Mutating a nanobody against Ferrovum bacteriohemerythrin

The starting design is a 112-residue nanobody (VHH) that the modelling cannot seat on its target, bacteriohemerythrin from Ferrovum, with any confidence. The structures here, and every verdict on whether binding rises, falls or holds, come from computation rather than measurement.

Target sequence (possibly one domain of the protein): MYIHWDKSYEIGNPLIDTEHRLLIMLFRKLDVAIKSAEPEATIMRILLEVKKFADFHFTSEENLMHEVGYPDTAAHEEIHSALLAQLEVMIGRVSKKREMPDDLLYFLNEWILQHIAQEDQKIADFARFSEHRPIGEFTYPEYI

Starting nanobody: EVQLVESGGGLVQAGGSLRLSCVASGITLYKNLLAWYRQPPGNERDWVATILLTLTSYADSVKGRFTVSRDNAKNTLYLQMNSLEPEDTATYYCWDFQTDIWGQGTLVTVSS

Predicted starting complex, target first:
Amino acid sequence: MYIHWDKSYEIGNPLIDTEHRLLIMLFRKLDVAIKSAEPEATIMRILLEVKKFADFHFTSEENLMHEVGYPDTAAHEEIHSALLAQLEVMIGRVSKKREMPDDLLYFLNEWILQHIAQEDQKIADFARFSEHRPIGEFTYPEYI
Amino acid sequence: EVQLVESGGGLVQAGGSLRLSCVASGITLYKNLLAWYRQPPGNERDWVATILLTLTSYADSVKGRFTVSRDNAKNTLYLQMNSLEPEDTATYYCWDFQTDIWGQGTLVTVSS
Repeated sequence: MYIHWDKSYEIGNPLIDTEHRLLIMLFRKLDVAIKSAEPEATIMRILLEVKKFADFHFTSEENLMHEVGYPDTAAHEEIHSALLAQLEVMIGRVSKKREMPDDLLYFLNEWILQHIAQEDQKIADFARFSEHRPIGEFTYPEYI
Repeated sequence: EVQLVESGGGLVQAGGSLRLSCVASGITLYKNLLAWYRQPPGNERDWVATILLTLTSYADSVKGRFTVSRDNAKNTLYLQMNSLEPEDTATYYCWDFQTDIWGQGTLVTVSS
């Protein structure tokens, strides 16, 4: 299974789209490390990086949902919590049982990336229908 | 003390439908990642479908024909199988990712 950027991961919010690209790069970094049979300690450090960035990314999405008044915010936050909880279980299995790499990559690809492709698009679609209160455009000015 | 029990298997003609059930005890299924697998006779166990809350995913061979769902009040996972083909003949298992517990399986036989 190749982990690569797909156009379906774009939702039209510059910050979120950038975070989606970074998340894909982290999943690819993990995929390469697993396929190269890197030491368990290296795999675990990359998994920690993935966990922290996924949590950060979900927070960014939740902030967007609140900003635009997304009506299913609570349901979406519950999905984020469940995904992070399952990721924590998987990390624990890798550290204790040396979980098979394909199961780990399958989870990341099918559940975190699938969430991005399916659920985050719903937020973007809602924001476009609410044109009377557009998503506040923010830019990271020249200092980034 | 954690158990998953499948039911609803049987003999069905090609083109027919079946609904499989997986009743859980000792755990609550609501926020768990749950899956259906199948093992055709003489073959290895193949992934069929997965559900987490409202998120679902399907193997290509069953997309559009099978639907996974969960009834939280009954603590039950379902697999609705439509347009069955002889190649769907297998023992079907439910699986809970969090506990790594499997059910005993239910046999589905699809005749031509």

Numbering runs straight along each chain, with no antibody scheme. All mutations are in the nanobody, and each mutant is built on and compared with the best design so far, the incumbent.

The first mutant changes T to N at position 50 and I to F at 51, both in CDR2. It is predicted to bind less tightly than the start. An amide and a bulky ring go in, but neither design has a reliable pose to explain the result.

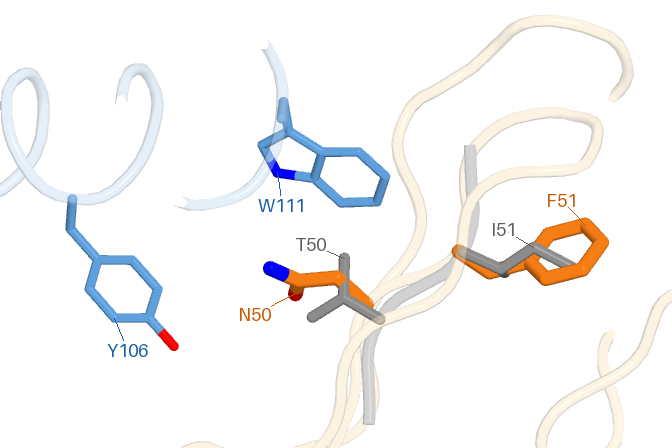
T50N and I51F near target Y106 and W111, with old side chains gray, new ones orange and target residues blue. In every panel, a dashed line is a polar contact in that particular model; the text follows the consensus of the predictions, so the two can differ.

Next come L to E at position 52 and S to V at 57, also in CDR2, which are predicted to underperform the incumbent. Trading a hydrophobe for a charge and a hydroxyl for a hydrophobe leaves the placement just as uncertain.

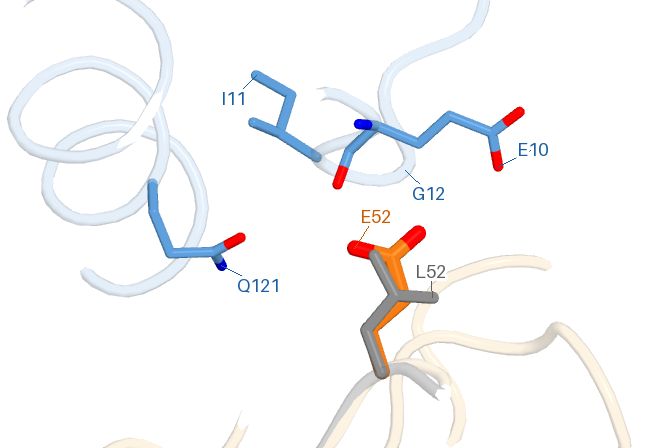
L52E near target E10, I11, G12 and Q121, with the old binder laid onto the new pose.

Y to E at position 30 in CDR1, with D to N at 100 in CDR3, weakens predicted binding. This moves a negative charge between loops, and again there are no dependable contacts to interpret.

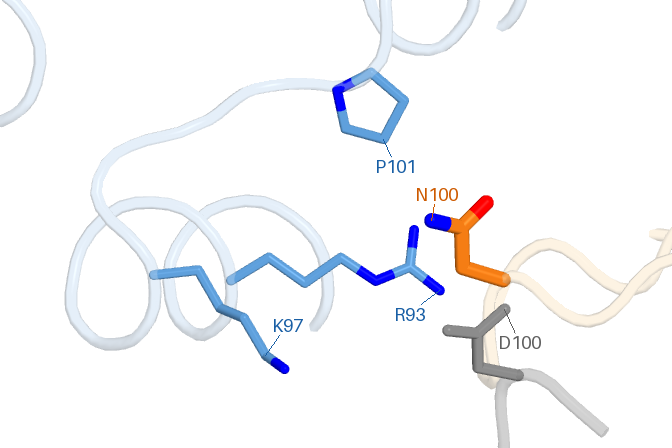
D100N with target R93, K97 and P101.

The mutant with N to G at position 32 in CDR1 and L to I at 55 in CDR2 is expected to bind less avidly. Glycine adds flexibility and isoleucine shifts a branch point, but the complex stays too ill-defined to blame either.

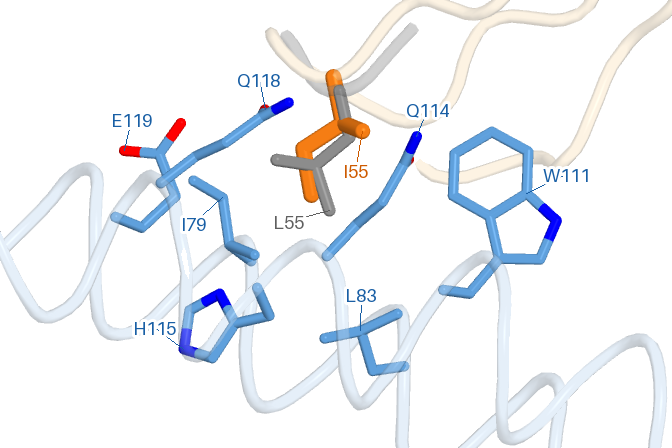
L55I with target residues including I79, L83, W111 and H115.

According to the prediction, I to Y at position 51 with L to G at 52 binds worse than the incumbent. Bulk moves between CDR2 neighbors without producing a credible docking.

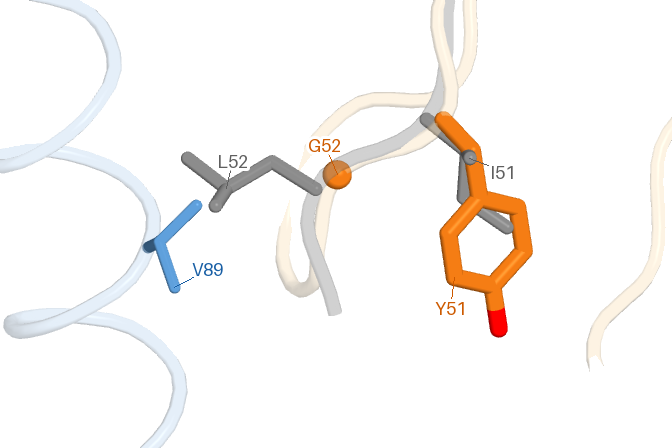
I51Y and L52G near target V89, with the old binder laid onto the new pose.

Now take F to E at position 97 and D to E at 100: this pair is computed to bind worse. CDR3 gives up a ring for another acid and still finds no definite site, so the start remains the incumbent.

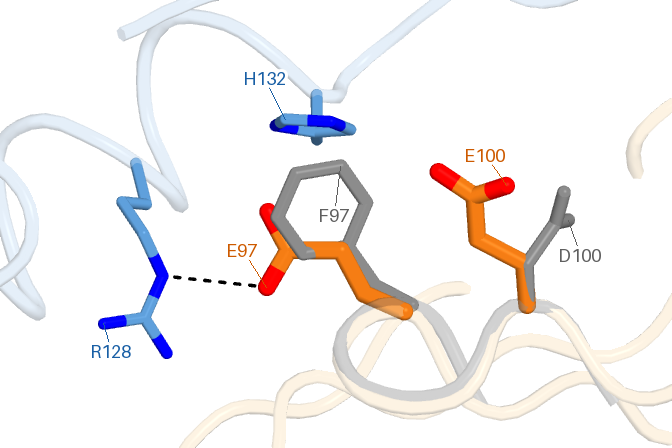
F97E and D100E near target R128 and H132, with the old binder laid onto the new pose.

With S to R at position 57 and F to Y at 97, the nanobody is predicted to bind far more tightly. A defined interface now appears on a largely helical surface. In CDR2, R57 lies against target E110 and W111, forms a salt bridge with E110 and hydrogen bonds to Y106. In CDR3, Y97 nestles among target Q86, V89, M90, R93 and E99, hydrogen bonding to the last two.

Both residues combine a surface for packing with a polar tip, which plausibly suits these mixed patches, though their shares of the gain can't be separated. This mutant becomes the incumbent.

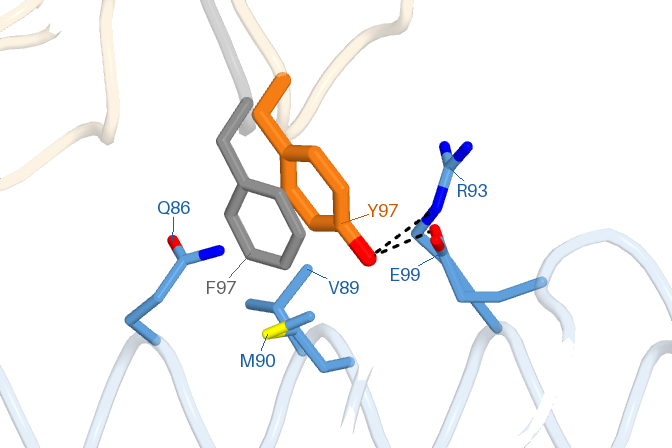
F97Y with target Q86, V89, M90, R93 and E99.

R to K at position 57 with Y to R at 97 is predicted to underperform it badly. The pose is no longer trustworthy. Lysine keeps the charge but lacks arginine's flat, multi-donor head, while the new R97 would bring a positive charge close to target R93. Either could be the trouble.

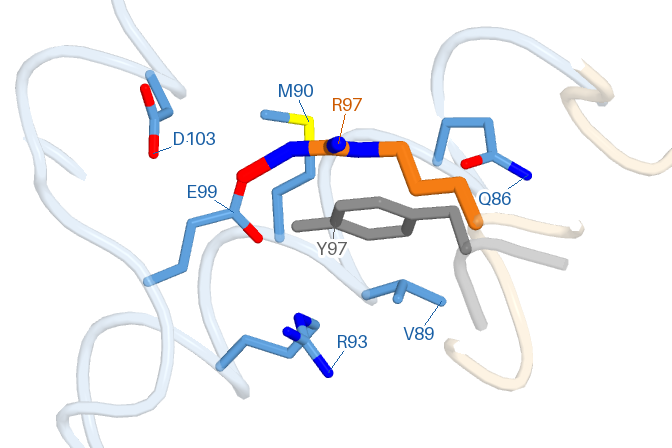
Y97R with target Q86, V89, M90, R93, E99 and D103.

L to G at position 55 with R to D at 57 lowers predicted binding. L55 covers target I79, L83 and W111 in the incumbent, whereas here the nanobody docks differently and neither new residue keeps a consistent contact. Glycine has no side chain to bury, and aspartate would likely repel target E110.

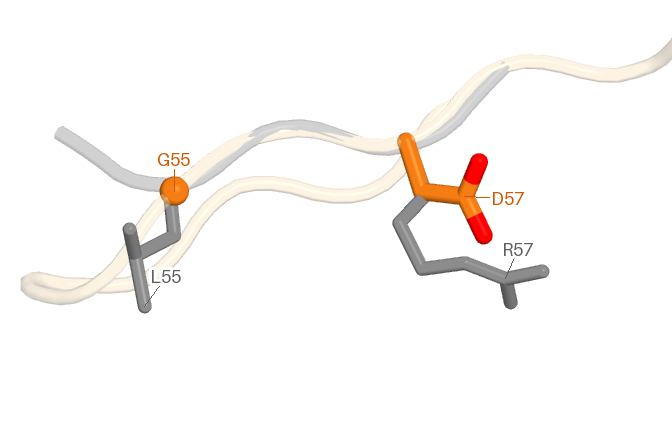
L55G and R57D, with the old binder laid onto the new pose and no target residue close enough to draw.

The mutant with T to I at position 56 in CDR2 and Y to F at 97 is expected to bind less avidly. T56 only grazes target W111, and I56 makes no lasting contact. F97 keeps most of the ring's packing and has a backbone hydrogen bond to target R93, but loses touch with E99.

Elsewhere, binder L33 gains contact with target W111 and binder Q98 bonds to Q86, while R57 loses its bond to Y106. The result suggests the tyrosine hydroxyl is useful, without isolating it.

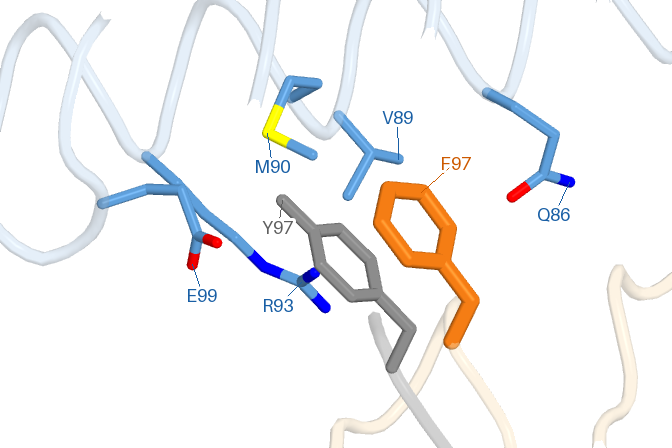
Y97F with target Q86, V89, M90, R93 and E99.

According to the prediction, R to I at position 57 with Y to A at 97 binds far worse. These purely hydrophobic side chains cannot supply the salt bridge to target E110 or the hydrogen bond to E99, and alanine leaves little to pack. No convincing pose survives.

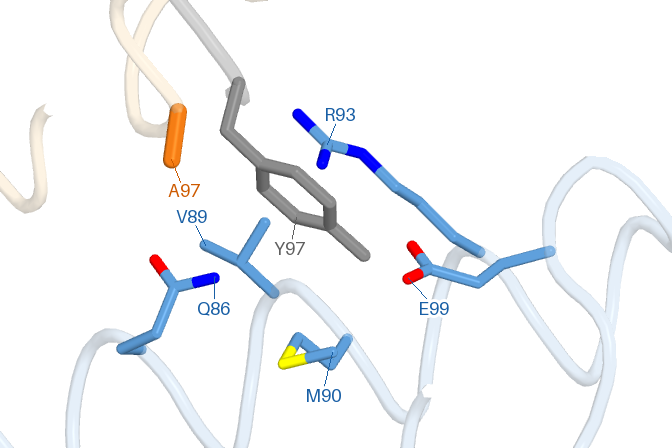
Y97A with target Q86, V89, M90, R93 and E99.

Here is how Y to L at position 30 with T to L at 50 comes out: much weaker predicted binding. In the incumbent, Y30 hydrogen bonds to target E78 and T50 rests on W111. The mutant has no secure placement. Leucine cannot make the first contact and may crowd the second.

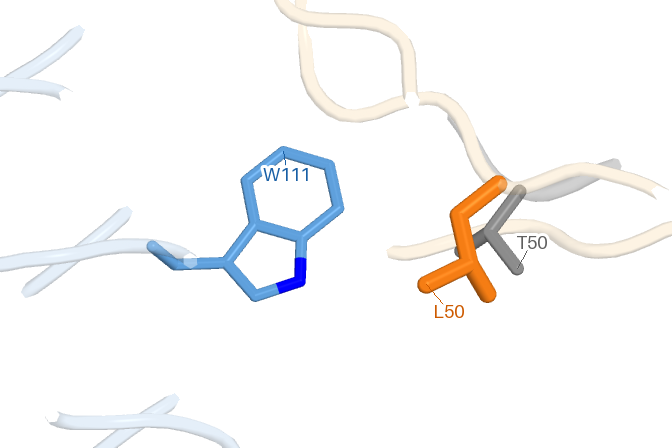
T50L with target W111.

The variant with T to V at position 50 and R to K at 57 is computed to bind far less tightly. Both are conservative swaps beside target W111, yet the pose becomes unreliable. Valine is about threonine's size, so any harm there would more likely reflect the missing hydroxyl. Lysine at 57 has now featured in two large losses, though never alone.

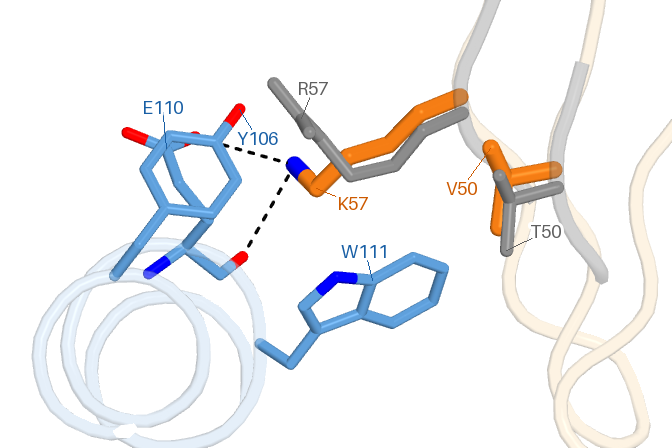
T50V and R57K with target Y106, E110 and W111.

T to S at position 50 with D to E at 100 is predicted to outperform the incumbent. S50 keeps the hydroxyl and still touches target W111. Where D100 just brushes target R93, E100 packs against it and forms salt bridges with both R93 and target R98, probably thanks to its extra methylene.

Binder L33 also gains contact with W111, and binder Q98 a backbone hydrogen bond to R93. E100 appeared earlier in a losing mutant, so its value may depend on an already seated CDR3. Both mutations carry forward.

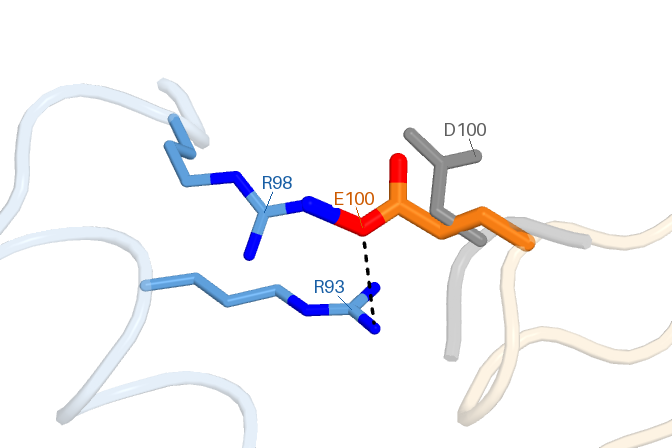
D100E with target R93 and R98.

R to Y at position 57 with Y to D at 97 sharply weakens predicted binding. The docking turns uncertain. Tyrosine has no charge to offer target E110, while aspartate removes the ring from V89 and M90 and would put an acid near E99.

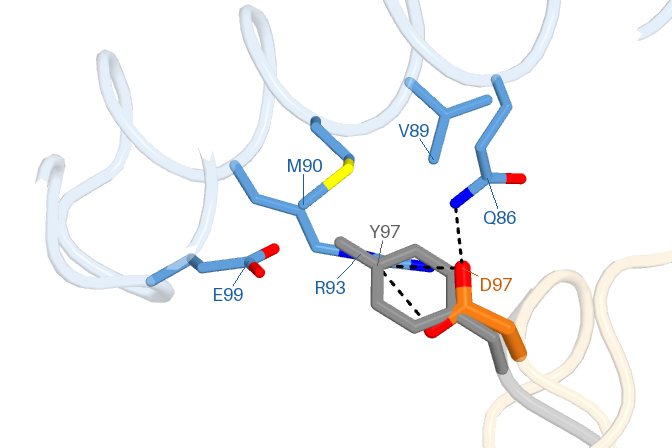
Y97D with target Q86, V89, M90, R93 and E99.

The mutant with I to L at position 51 and L to S at 55 is expected to bind far less avidly. It too lacks a dependable pose. I51 hardly reaches target W111, so the likelier cost is putting a small polar residue where L55 covers I79, L83 and W111. An effect of position 51 on loop shape remains possible.

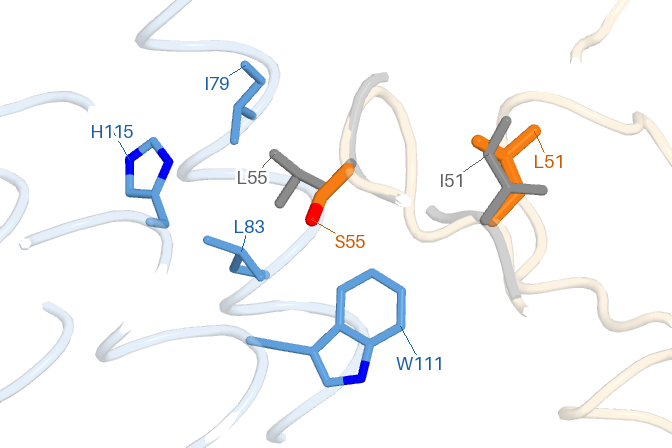
I51L and L55S with target I79, L83, W111 and H115, the variant laid onto the earlier design's pose.

According to the prediction, Y to P at position 30 with Q to L at 98 in CDR3 binds better. P30 gives up tyrosine's packing and hydrogen bond with target E78, so that contact looks dispensable. L98 keeps the backbone bond to target R93 and adds hydrophobic contact with V89.

In CDR1, N32 and the backbone of L33 gain hydrogen bonds to target Q86, perhaps because proline restrains the loop. Neither mutation is tested alone, and together they make the new incumbent.

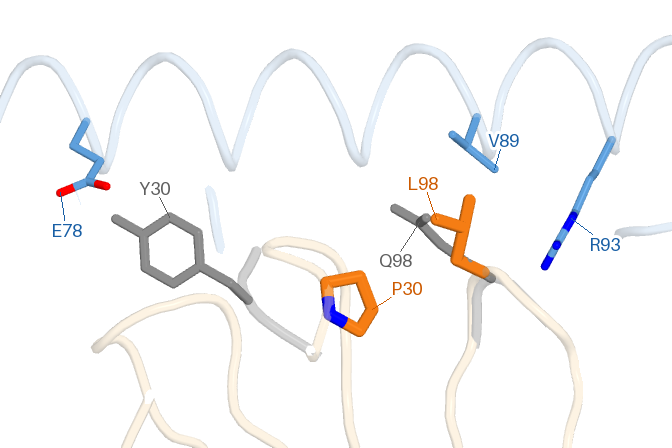
Y30P and Q98L with target E78, V89 and R93.

As for R to N at position 57 with L to M at 98, this mutant is computed to bind far worse. N57 still touches target W111 but loses E110, salt bridge included. M98 keeps leucine's contacts, yet both CDR1 bonds to target Q86 disappear, as does Y97's contact with V89. Losing arginine seems the likelier cause, since every mutant that replaces it fares worse.

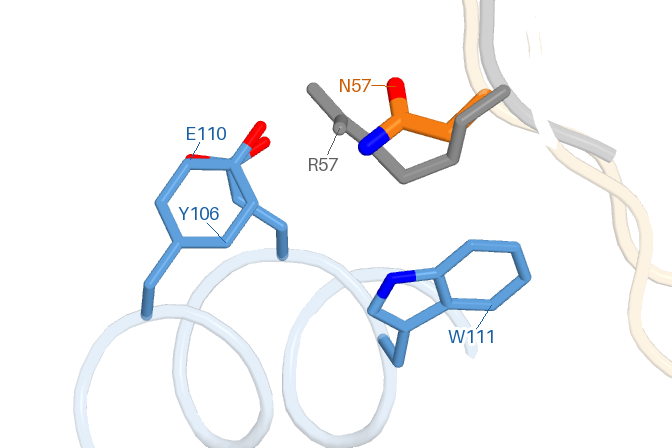
R57N with target Y106, E110 and W111.

The best design overall therefore carries P30, S50, R57, Y97, L98 and E100. It has a confidently modelled interface and is predicted to bind far better than the start.

Final nanobody: EVQLVESGGGLVQAGGSLRLSCVASGITLPKNLLAWYRQPPGNERDWVASILLTLTRYADSVKGRFTVSRDNAKNTLYLQMNSLEPEDTATYYCWDYLTEIWGQGTLVTVSS

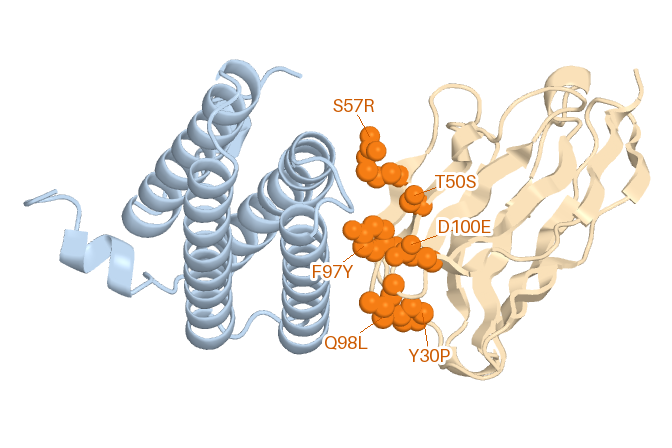
The final complex, with the target pale blue, the binder pale orange and side chains that differ from the start as orange spheres.

The predictions favor a binder that covers this target's hydrophobic surface and pairs with the charges around it. Binder leucines 52, 53 and 55 together cover target I79, A82, L83, F107, W111 and H115, with L33 and a small hydroxyl residue at 50 also meeting W111. Arginine at 57 pairs with target E110, and K31 with E78. In CDR3, the models favor tyrosine at 97 to span target V89, M90 and E99, leucine at 98 against V89, and glutamate at 100 to reach target R93 and R98, while binder positions 32 and 33 hydrogen bond to Q86.

They disfavor replacing R57, even with lysine, removing the ring or hydroxyl at 97, shrinking L55, and putting a residue without a hydroxyl at 50. All of this comes from paired mutations, so each single-position preference is an inference.